Side-chain replacements in a nanobody against a Mop domain-containing protein

The target is a Mop domain-containing protein from an unclassified Methanobrevibacter.

Target sequence: MELHKEVNELEAIIMNIDEEKRVMTIEMNNIDITIPLNEKYKVGDKILALISYDNIFIMLEPQESSVRNMFKGKIIEISLSGEMIRVKVDIDGIYLYSNITRSAAENLNLKLGKEVYLGFKAVSIATLKL

Starting nanobody, numbered sequentially along the chain: QVQLQESGGGLVQAGGSLRLSCAASAADISRFNVGWYRQAPGKERAAAAAADTDGDTTAADSVKGRFTISRDNAKNTVYLQMNSLKPEDTAVYYCAAGRINIPVPDYWGQGTQVTVSS

All structures and outcomes here are computed, so each verdict reflects a predicted interface rather than a measured affinity.

Trial 1. What happens with Pro103Lys, in the binder's CDR3 loop?

Prediction: The replacement is strongly disfavored by the calculation, and the starting design stays. Pro103 rests against a nonpolar patch formed by the target's Ile78, Ile85, Ala105 and Leu110. With lysine there, the binder can no longer be placed reliably on the target. A likely reason is that a long, charged side chain fits this patch poorly, since it would have to shed water with little in return.

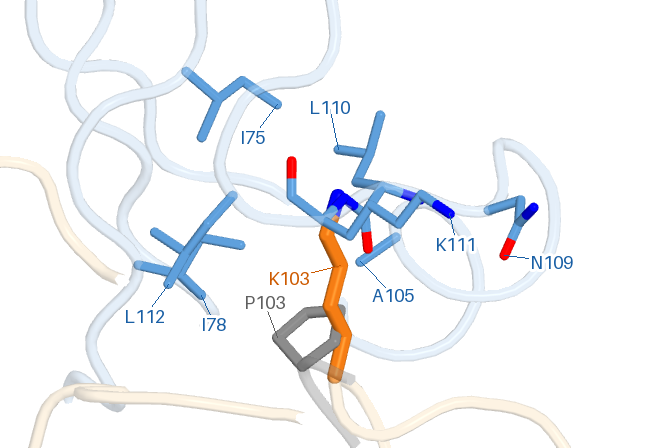
Pro103Lys laid onto the earlier pose near target Ile78, Ala105, Asn109 and Leu110, with the old side chain in gray, the new one in orange and target residues in blue. Here and below, any dashes link polar atoms that lie close in one sampled model; the description keeps to bonds found in a majority of the models.

Trial 2. How does the binder fare with Thr58Ile/Ile100Leu/Pro103Met?

Prediction: It underperforms the starting design in silico by a wide margin and is dropped. Originally, Thr58 in CDR2 lies against target Leu112, Ile100 in CDR3 meets target Glu106, and Pro103 occupies the nonpolar patch. The variant has no dependable binding arrangement to compare with these. All the new side chains are hydrophobic, so that property alone is evidently not enough, though the loss cannot be assigned to any one of them.

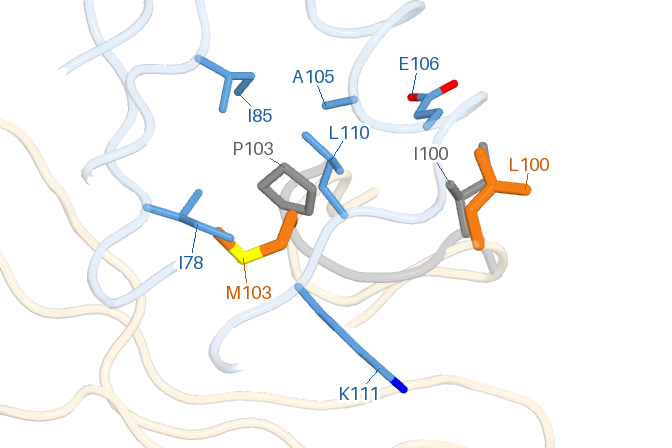
Pro103Met and Ile100Leu overlaid on the earlier pose, with target Ile78, Ile85, Ala105, Glu106 and Leu110.

Trial 3. What does Ala59Thr/Pro103Glu/Val104Pro do?

Prediction: This set is predicted to be highly deleterious, so the starting design remains the best so far. In that design, Ala59 in CDR2 grazes target Leu112, while Val104, next to Pro103 in CDR3, leans on target Arg102 and Glu106. The variant's position on the target is uncertain. Glutamate would bring a charge to the nonpolar patch, and moving the proline along by one residue could reshape the loop, but these possibilities are not separated here.

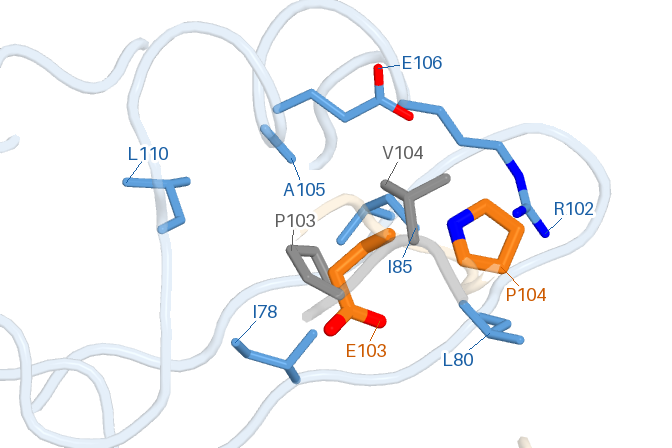
Pro103Glu and Val104Pro superimposed on the earlier pose, near target Ile78, Ile85, Arg102, Ala105 and Glu106.

Trial 4. What is the effect of Arg31Leu/Thr58Asn/Ile100Thr?

Prediction: The combination is favored by the calculation and becomes the best design so far, with all three replacements carried forward. Binder position 31, in CDR1, makes no consistent contact with the target as either arginine or leucine. Asn58 sits against target Leu112, as threonine did, and Thr100 only brushes target Glu106, where isoleucine made fuller contact. A small polar residue may be a more comfortable neighbor for that carboxylate, but the contacts do not clearly explain the gain or show which replacement produces it.

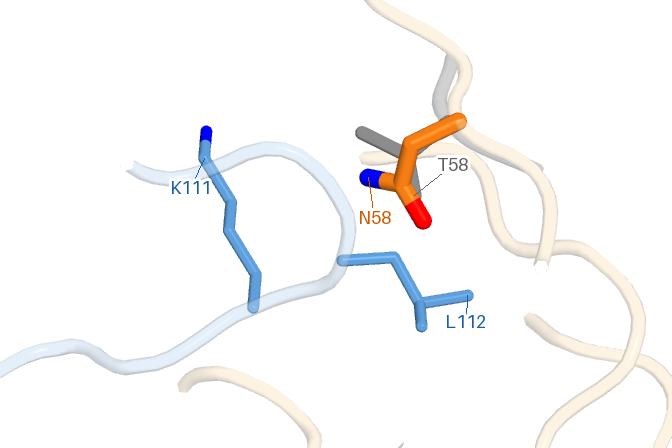
Thr58Asn beside target Lys111 and Leu112.

Trial 5. How does the design respond to Ile102Asp in CDR3?

Prediction: It underperforms the best design so far in silico, and Ile102 stays. The isoleucine only skims target Leu110 and Lys111. Aspartate instead forms a salt bridge with target Arg102, but it also presses against the negatively charged target Glu106. Nearby, binder Val104 gains contact with target Leu80 and a backbone hydrogen bond to target Arg102. Charge repulsion and the cost of partly burying a carboxylate may outweigh these additions, so a new salt bridge needs to be judged together with its surroundings.

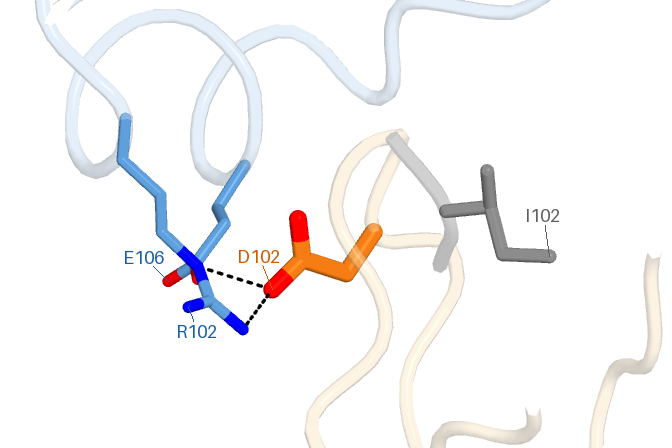
Ile102Asp with target Arg102 and Glu106.

Trial 6. What about Ile102Leu at the same position?

Prediction: The replacement is predicted to be neutral and is not adopted. Leucine gives up isoleucine's faint contact with target Leu110 and Lys111 and finds no regular partner of its own. That glancing contact appears to contribute little.

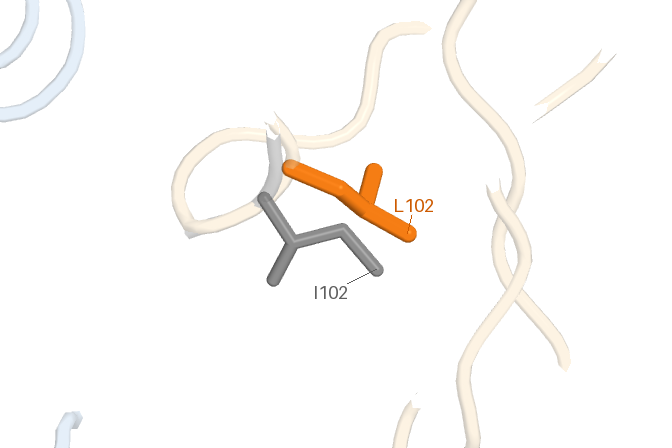
Ile102Leu, with no target residue close enough to be drawn.

Trial 7. What comes of Asn58Leu/Ala59Pro/Pro103Val?

Prediction: The calculation disfavors this set, leaving the best design so far unchanged. Binder residue 58 shifts its contact from target Leu112 to Lys111, while Pro59 grazes target Leu112 much as alanine did. Val103 keeps proline's contacts with target Ile78 and Ala105 but not Ile85, and the binder's framework residue Tyr37 comes to rest on target Leu80. With CDR2 and CDR3 changing together, this trial alone cannot say which replacement is responsible.

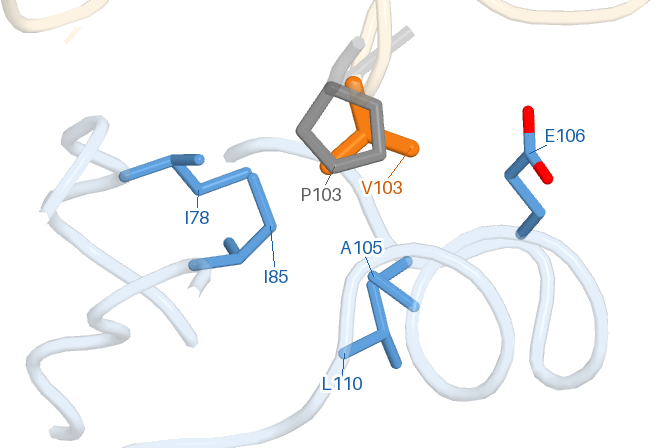
Pro103Val among target Ile78, Ile85, Ala105, Glu106 and Leu110.

Trial 8. How does Val104Ser in CDR3 compare?

Prediction: It performs about equally in silico, and Val104 is retained. In the best design so far, the valine lies against target Ile85 and Arg102. Serine keeps the arginine contact and exchanges the isoleucine for target Glu106, to which it forms a hydrogen bond. The polar interaction plausibly makes up for the lost nonpolar one, as might be expected where a hydrophobic patch borders a charged helix surface.

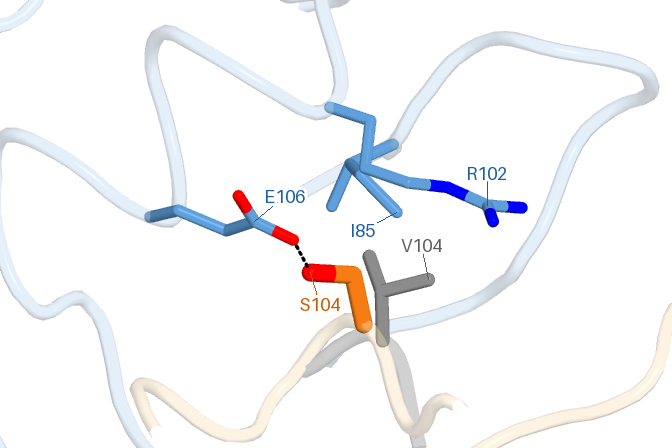
Val104Ser with target Ile85, Arg102 and Glu106.

Trial 9. What follows from Asn58Ser/Asn101Asp/Pro103Val?

Prediction: The calculation neither favors nor disfavors the combination, and it is not carried forward. Ser58 stays against target Leu112. In CDR3, Asn101 had touched and hydrogen-bonded to target Asn109, whereas Asp101 loses that partner and sits near the like charge of target Glu106. Val103 again contacts target Ile78 and Ala105, binder Tyr37 gains target Leu80, and binder residues 103 and 104 both lose target Ile85. The even result could reflect either small effects or opposing ones that cancel.

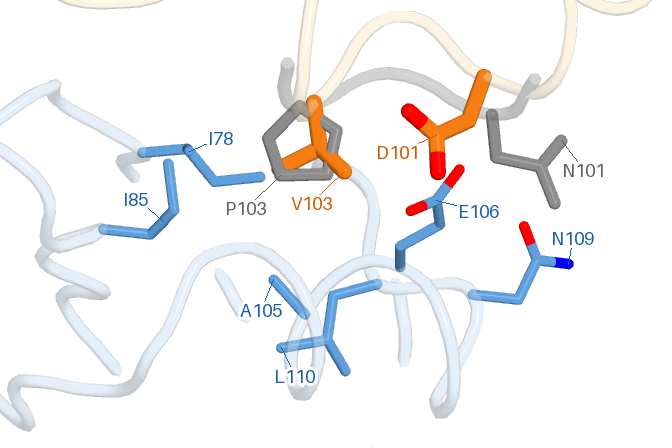
Pro103Val and Asn101Asp near target Ile78, Ala105, Glu106 and Asn109.

Trial 10. What does Asn58Leu do by itself?

Prediction: It is predicted to be strongly deleterious, so Asn58 stays. Asparagine rests on target Leu112, but the leucine variant has no trustworthy placement on the target. Pairing one leucine with another sounds attractive, yet this spot may be better suited to a smaller, polar group. The same replacement was part of a milder loss in trial 7, which suggests that its cost depends on the residues around it.

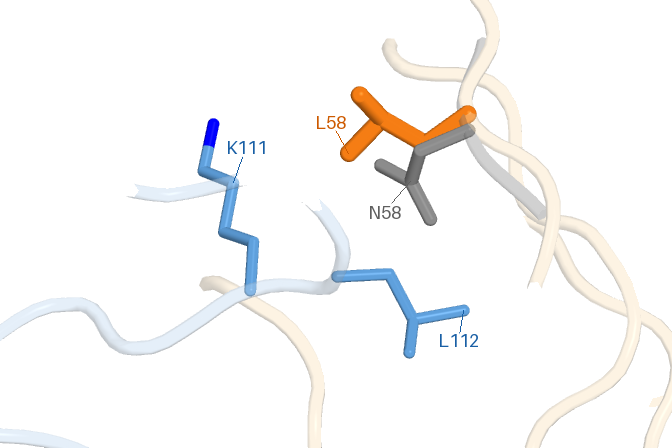
Asn58Leu next to target Lys111 and Leu112.

Trial 11. And what of Asn58Val?

Prediction: Valine underperforms asparagine in silico and is set aside. It still touches target Leu112, but the neighboring binder framework loses contacts. Ala60 leaves target Leu112, and Asp61 loses its backbone hydrogen bond to target Ile76. Binder Lys64 also moves away from the like charge of target Lys74, apparently without enough benefit to compensate. A branched, nonpolar residue at 58 may disturb how this whole stretch of the binder sits on the target.

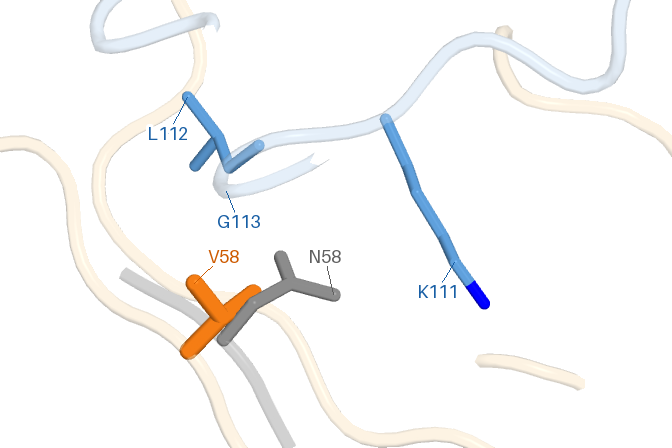
Asn58Val with target Lys111, Leu112 and Gly113.

Trial 12. What is the result of Asn101Thr in CDR3?

Prediction: The effect is predicted to be neutral, and the best design so far keeps Asn101. Threonine makes no lasting contact with the target, so both the packing and the hydrogen bond with target Asn109 disappear. That bond seems to be worth little overall, perhaps because water can satisfy the same groups just as well.

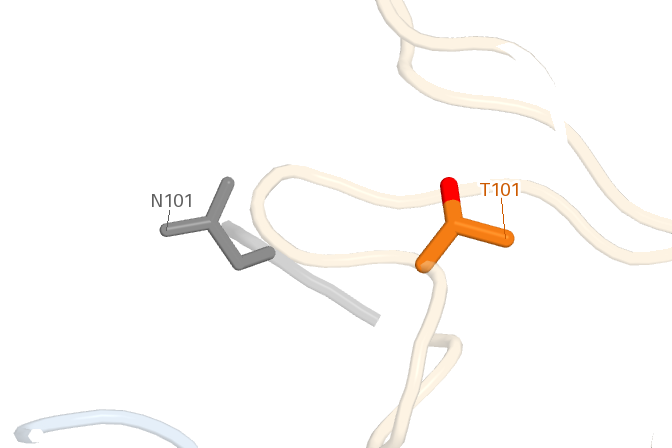
Asn101Thr with the old binder laid onto the new pose and no target residue near enough to be drawn.

Trial 13. How does CDR3 take Thr100Pro/Asn101Leu/Ile102Pro?

Prediction: The set is disfavored by the calculation and is discarded. Pro100 loses threonine's light touch on target Glu106, and Leu101 only brushes target Asn109, without a hydrogen bond. Pro102 lies against target Glu106 instead of skimming Leu110 and Lys111. Adding prolines so close to the binder's Pro103 may restrict the loop to a less suitable shape, although no single replacement is isolated.

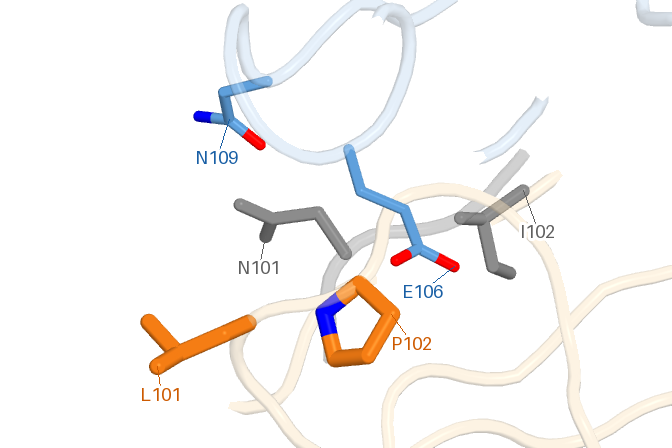
Asn101Leu and Ile102Pro near target Glu106 and Asn109.

Trial 14. What happens with Val104Glu?

Prediction: The variant underperforms severely in silico, and Val104 remains. Valine contacts target Ile85 and Arg102, while the glutamate variant yields no reliable complex. The arginine might look like a natural partner for an acid, but the target's Glu83 and Glu106 are also nearby. Since valine and serine are both accepted, the trouble probably lies in glutamate's charge or length rather than in polarity as such.

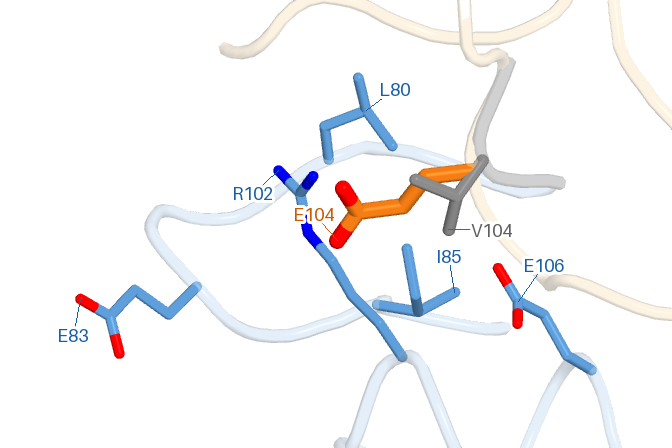
Val104Glu laid onto the earlier pose, with target Leu80, Glu83, Ile85, Arg102 and Glu106.

Trial 15. What difference does Asn101Trp make?

Prediction: The calculation shows no clear preference, so the replacement is not kept. Tryptophan spreads over target Asn109 and Leu110, and it trades asparagine's hydrogen bond with the former for one to the backbone of the latter. Asparagine, threonine and tryptophan fare alike despite very different contacts, which suggests that binder position 101 has room to spare and carries little of the interface.

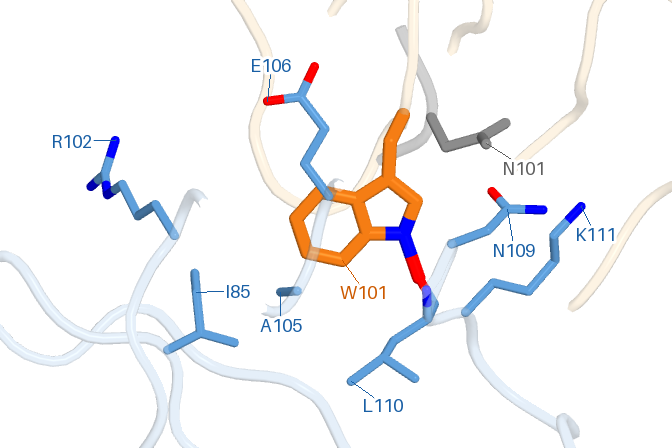
Asn101Trp with nearby target residues including Glu106, Asn109, Leu110 and Lys111.

Trial 16. Where does Ala59Val/Thr100Glu/Asn101Phe leave the design?

Prediction: Together these replacements are predicted to be deleterious, and none is carried forward. Val59 grazes target Leu112 as alanine did, Glu100 loses the slight contact with target Glu106, and Phe101 rests on target Asn109 without the hydrogen bond. These modest changes in contact do not point to a clear cause.

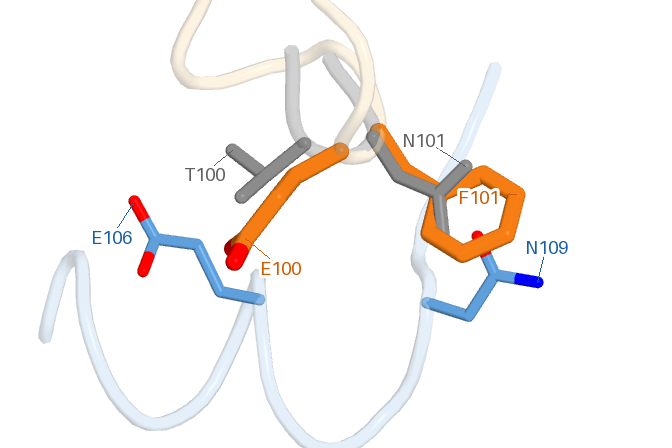
Asn101Phe and Thr100Glu with target Glu106 and Asn109.

Trial 17. What does Pro103Val do by itself?

Prediction: It outperforms the trial 4 design in silico and is carried forward into a new best design so far. Valine holds on to target Ile78 and Ala105, although binder residues 103 and 104 both give up target Ile85. Elsewhere in the binder, Tyr37 settles on target Leu80, Thr100 forms a hydrogen bond to target Glu106, and Asn101 moves against that same glutamate.

Valine is compact and nonpolar like proline but leaves the backbone freer, which may let the binder seat itself better. Its benefit here suggests that the accompanying replacements masked it in trials 7 and 9.

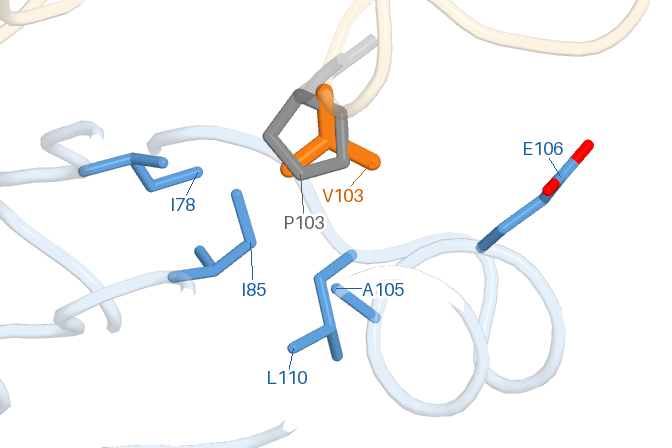
Pro103Val beside target Ile78, Ile85, Ala105, Glu106 and Leu110.

Trial 18. How does the design fare with Thr100Asp?

Prediction: The replacement is predicted to be neutral, and Thr100 stays. Aspartate loses the hydrogen bond to target Glu106 and has no persistent contact of its own, while binder Val103 gains contact with target Leu110. Either the added packing compensates, or the hydrogen bond contributes little in the first place.

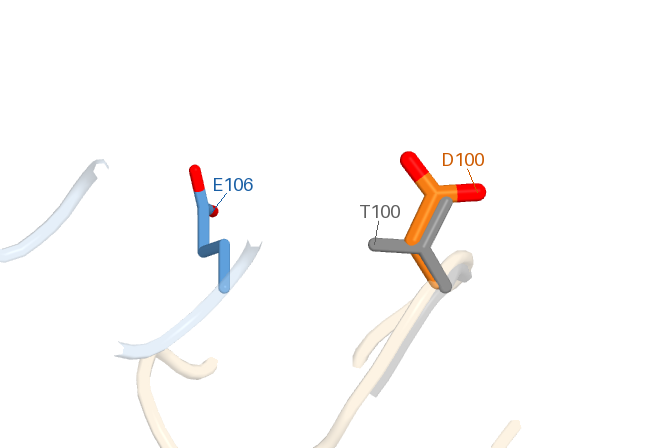
Thr100Asp near target Glu106.

The overall best design is the one from trial 17, which carries Arg31Leu/Thr58Asn/Ile100Thr/Pro103Val. It is strongly favored by the calculation over the starting nanobody, and its interface is predicted with confidence.

Final sequence: QVQLQESGGGLVQAGGSLRLSCAASAADISLFNVGWYRQAPGKERAAAAAADTDGDTNAADSVKGRFTISRDNAKNTVYLQMNSLKPEDTAVYYCAAGRTNIVVPDYWGQGTQVTVSS

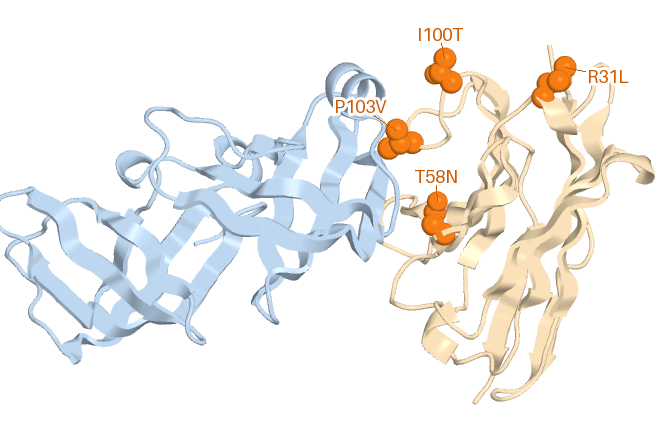
The whole final complex, with the target in pale blue, the binder in pale orange and the side chains of Arg31Leu/Thr58Asn/Ile100Thr/Pro103Val as orange spheres.

What does this target want from a binder? The predictions favor a nanobody whose framework lies along a target strand. Binder Arg45, Ala47 and Asp61 make backbone hydrogen bonds with target Leu80, Ile78 and Ile76, respectively. Binder Tyr37 and Trp108 also rest on target Leu80, and binder Glu44 forms a hydrogen bond with target Ser81 and a salt bridge with target Arg86. These framework positions were never varied, so their importance is inferred from the modelled structure alone.

In the loops, the predictions favor a compact nonpolar residue at binder position 103, facing target Ile78 and Ala105, with valine the best of those tried. Binder position 104 suits a small uncharged residue, valine or serine, beside target Arg102. Binder position 58 appears to suit a small polar residue such as asparagine, even though its partner is target Leu112. There is more freedom at binder position 101, which accepts threonine or tryptophan, while 100 tolerates aspartate and 102 tolerates leucine.

The binder replacements that the predictions argue against individually are lysine at 103, glutamate at 104, aspartate at 102, and leucine or valine at 58. Methionine or glutamate at 103 and newly introduced prolines appear only in disfavored combinations, so the case against them is weaker. Overall, the predictions favor a good fit at the target's nonpolar patch more than extra hydrogen bonds or salt bridges around its edge.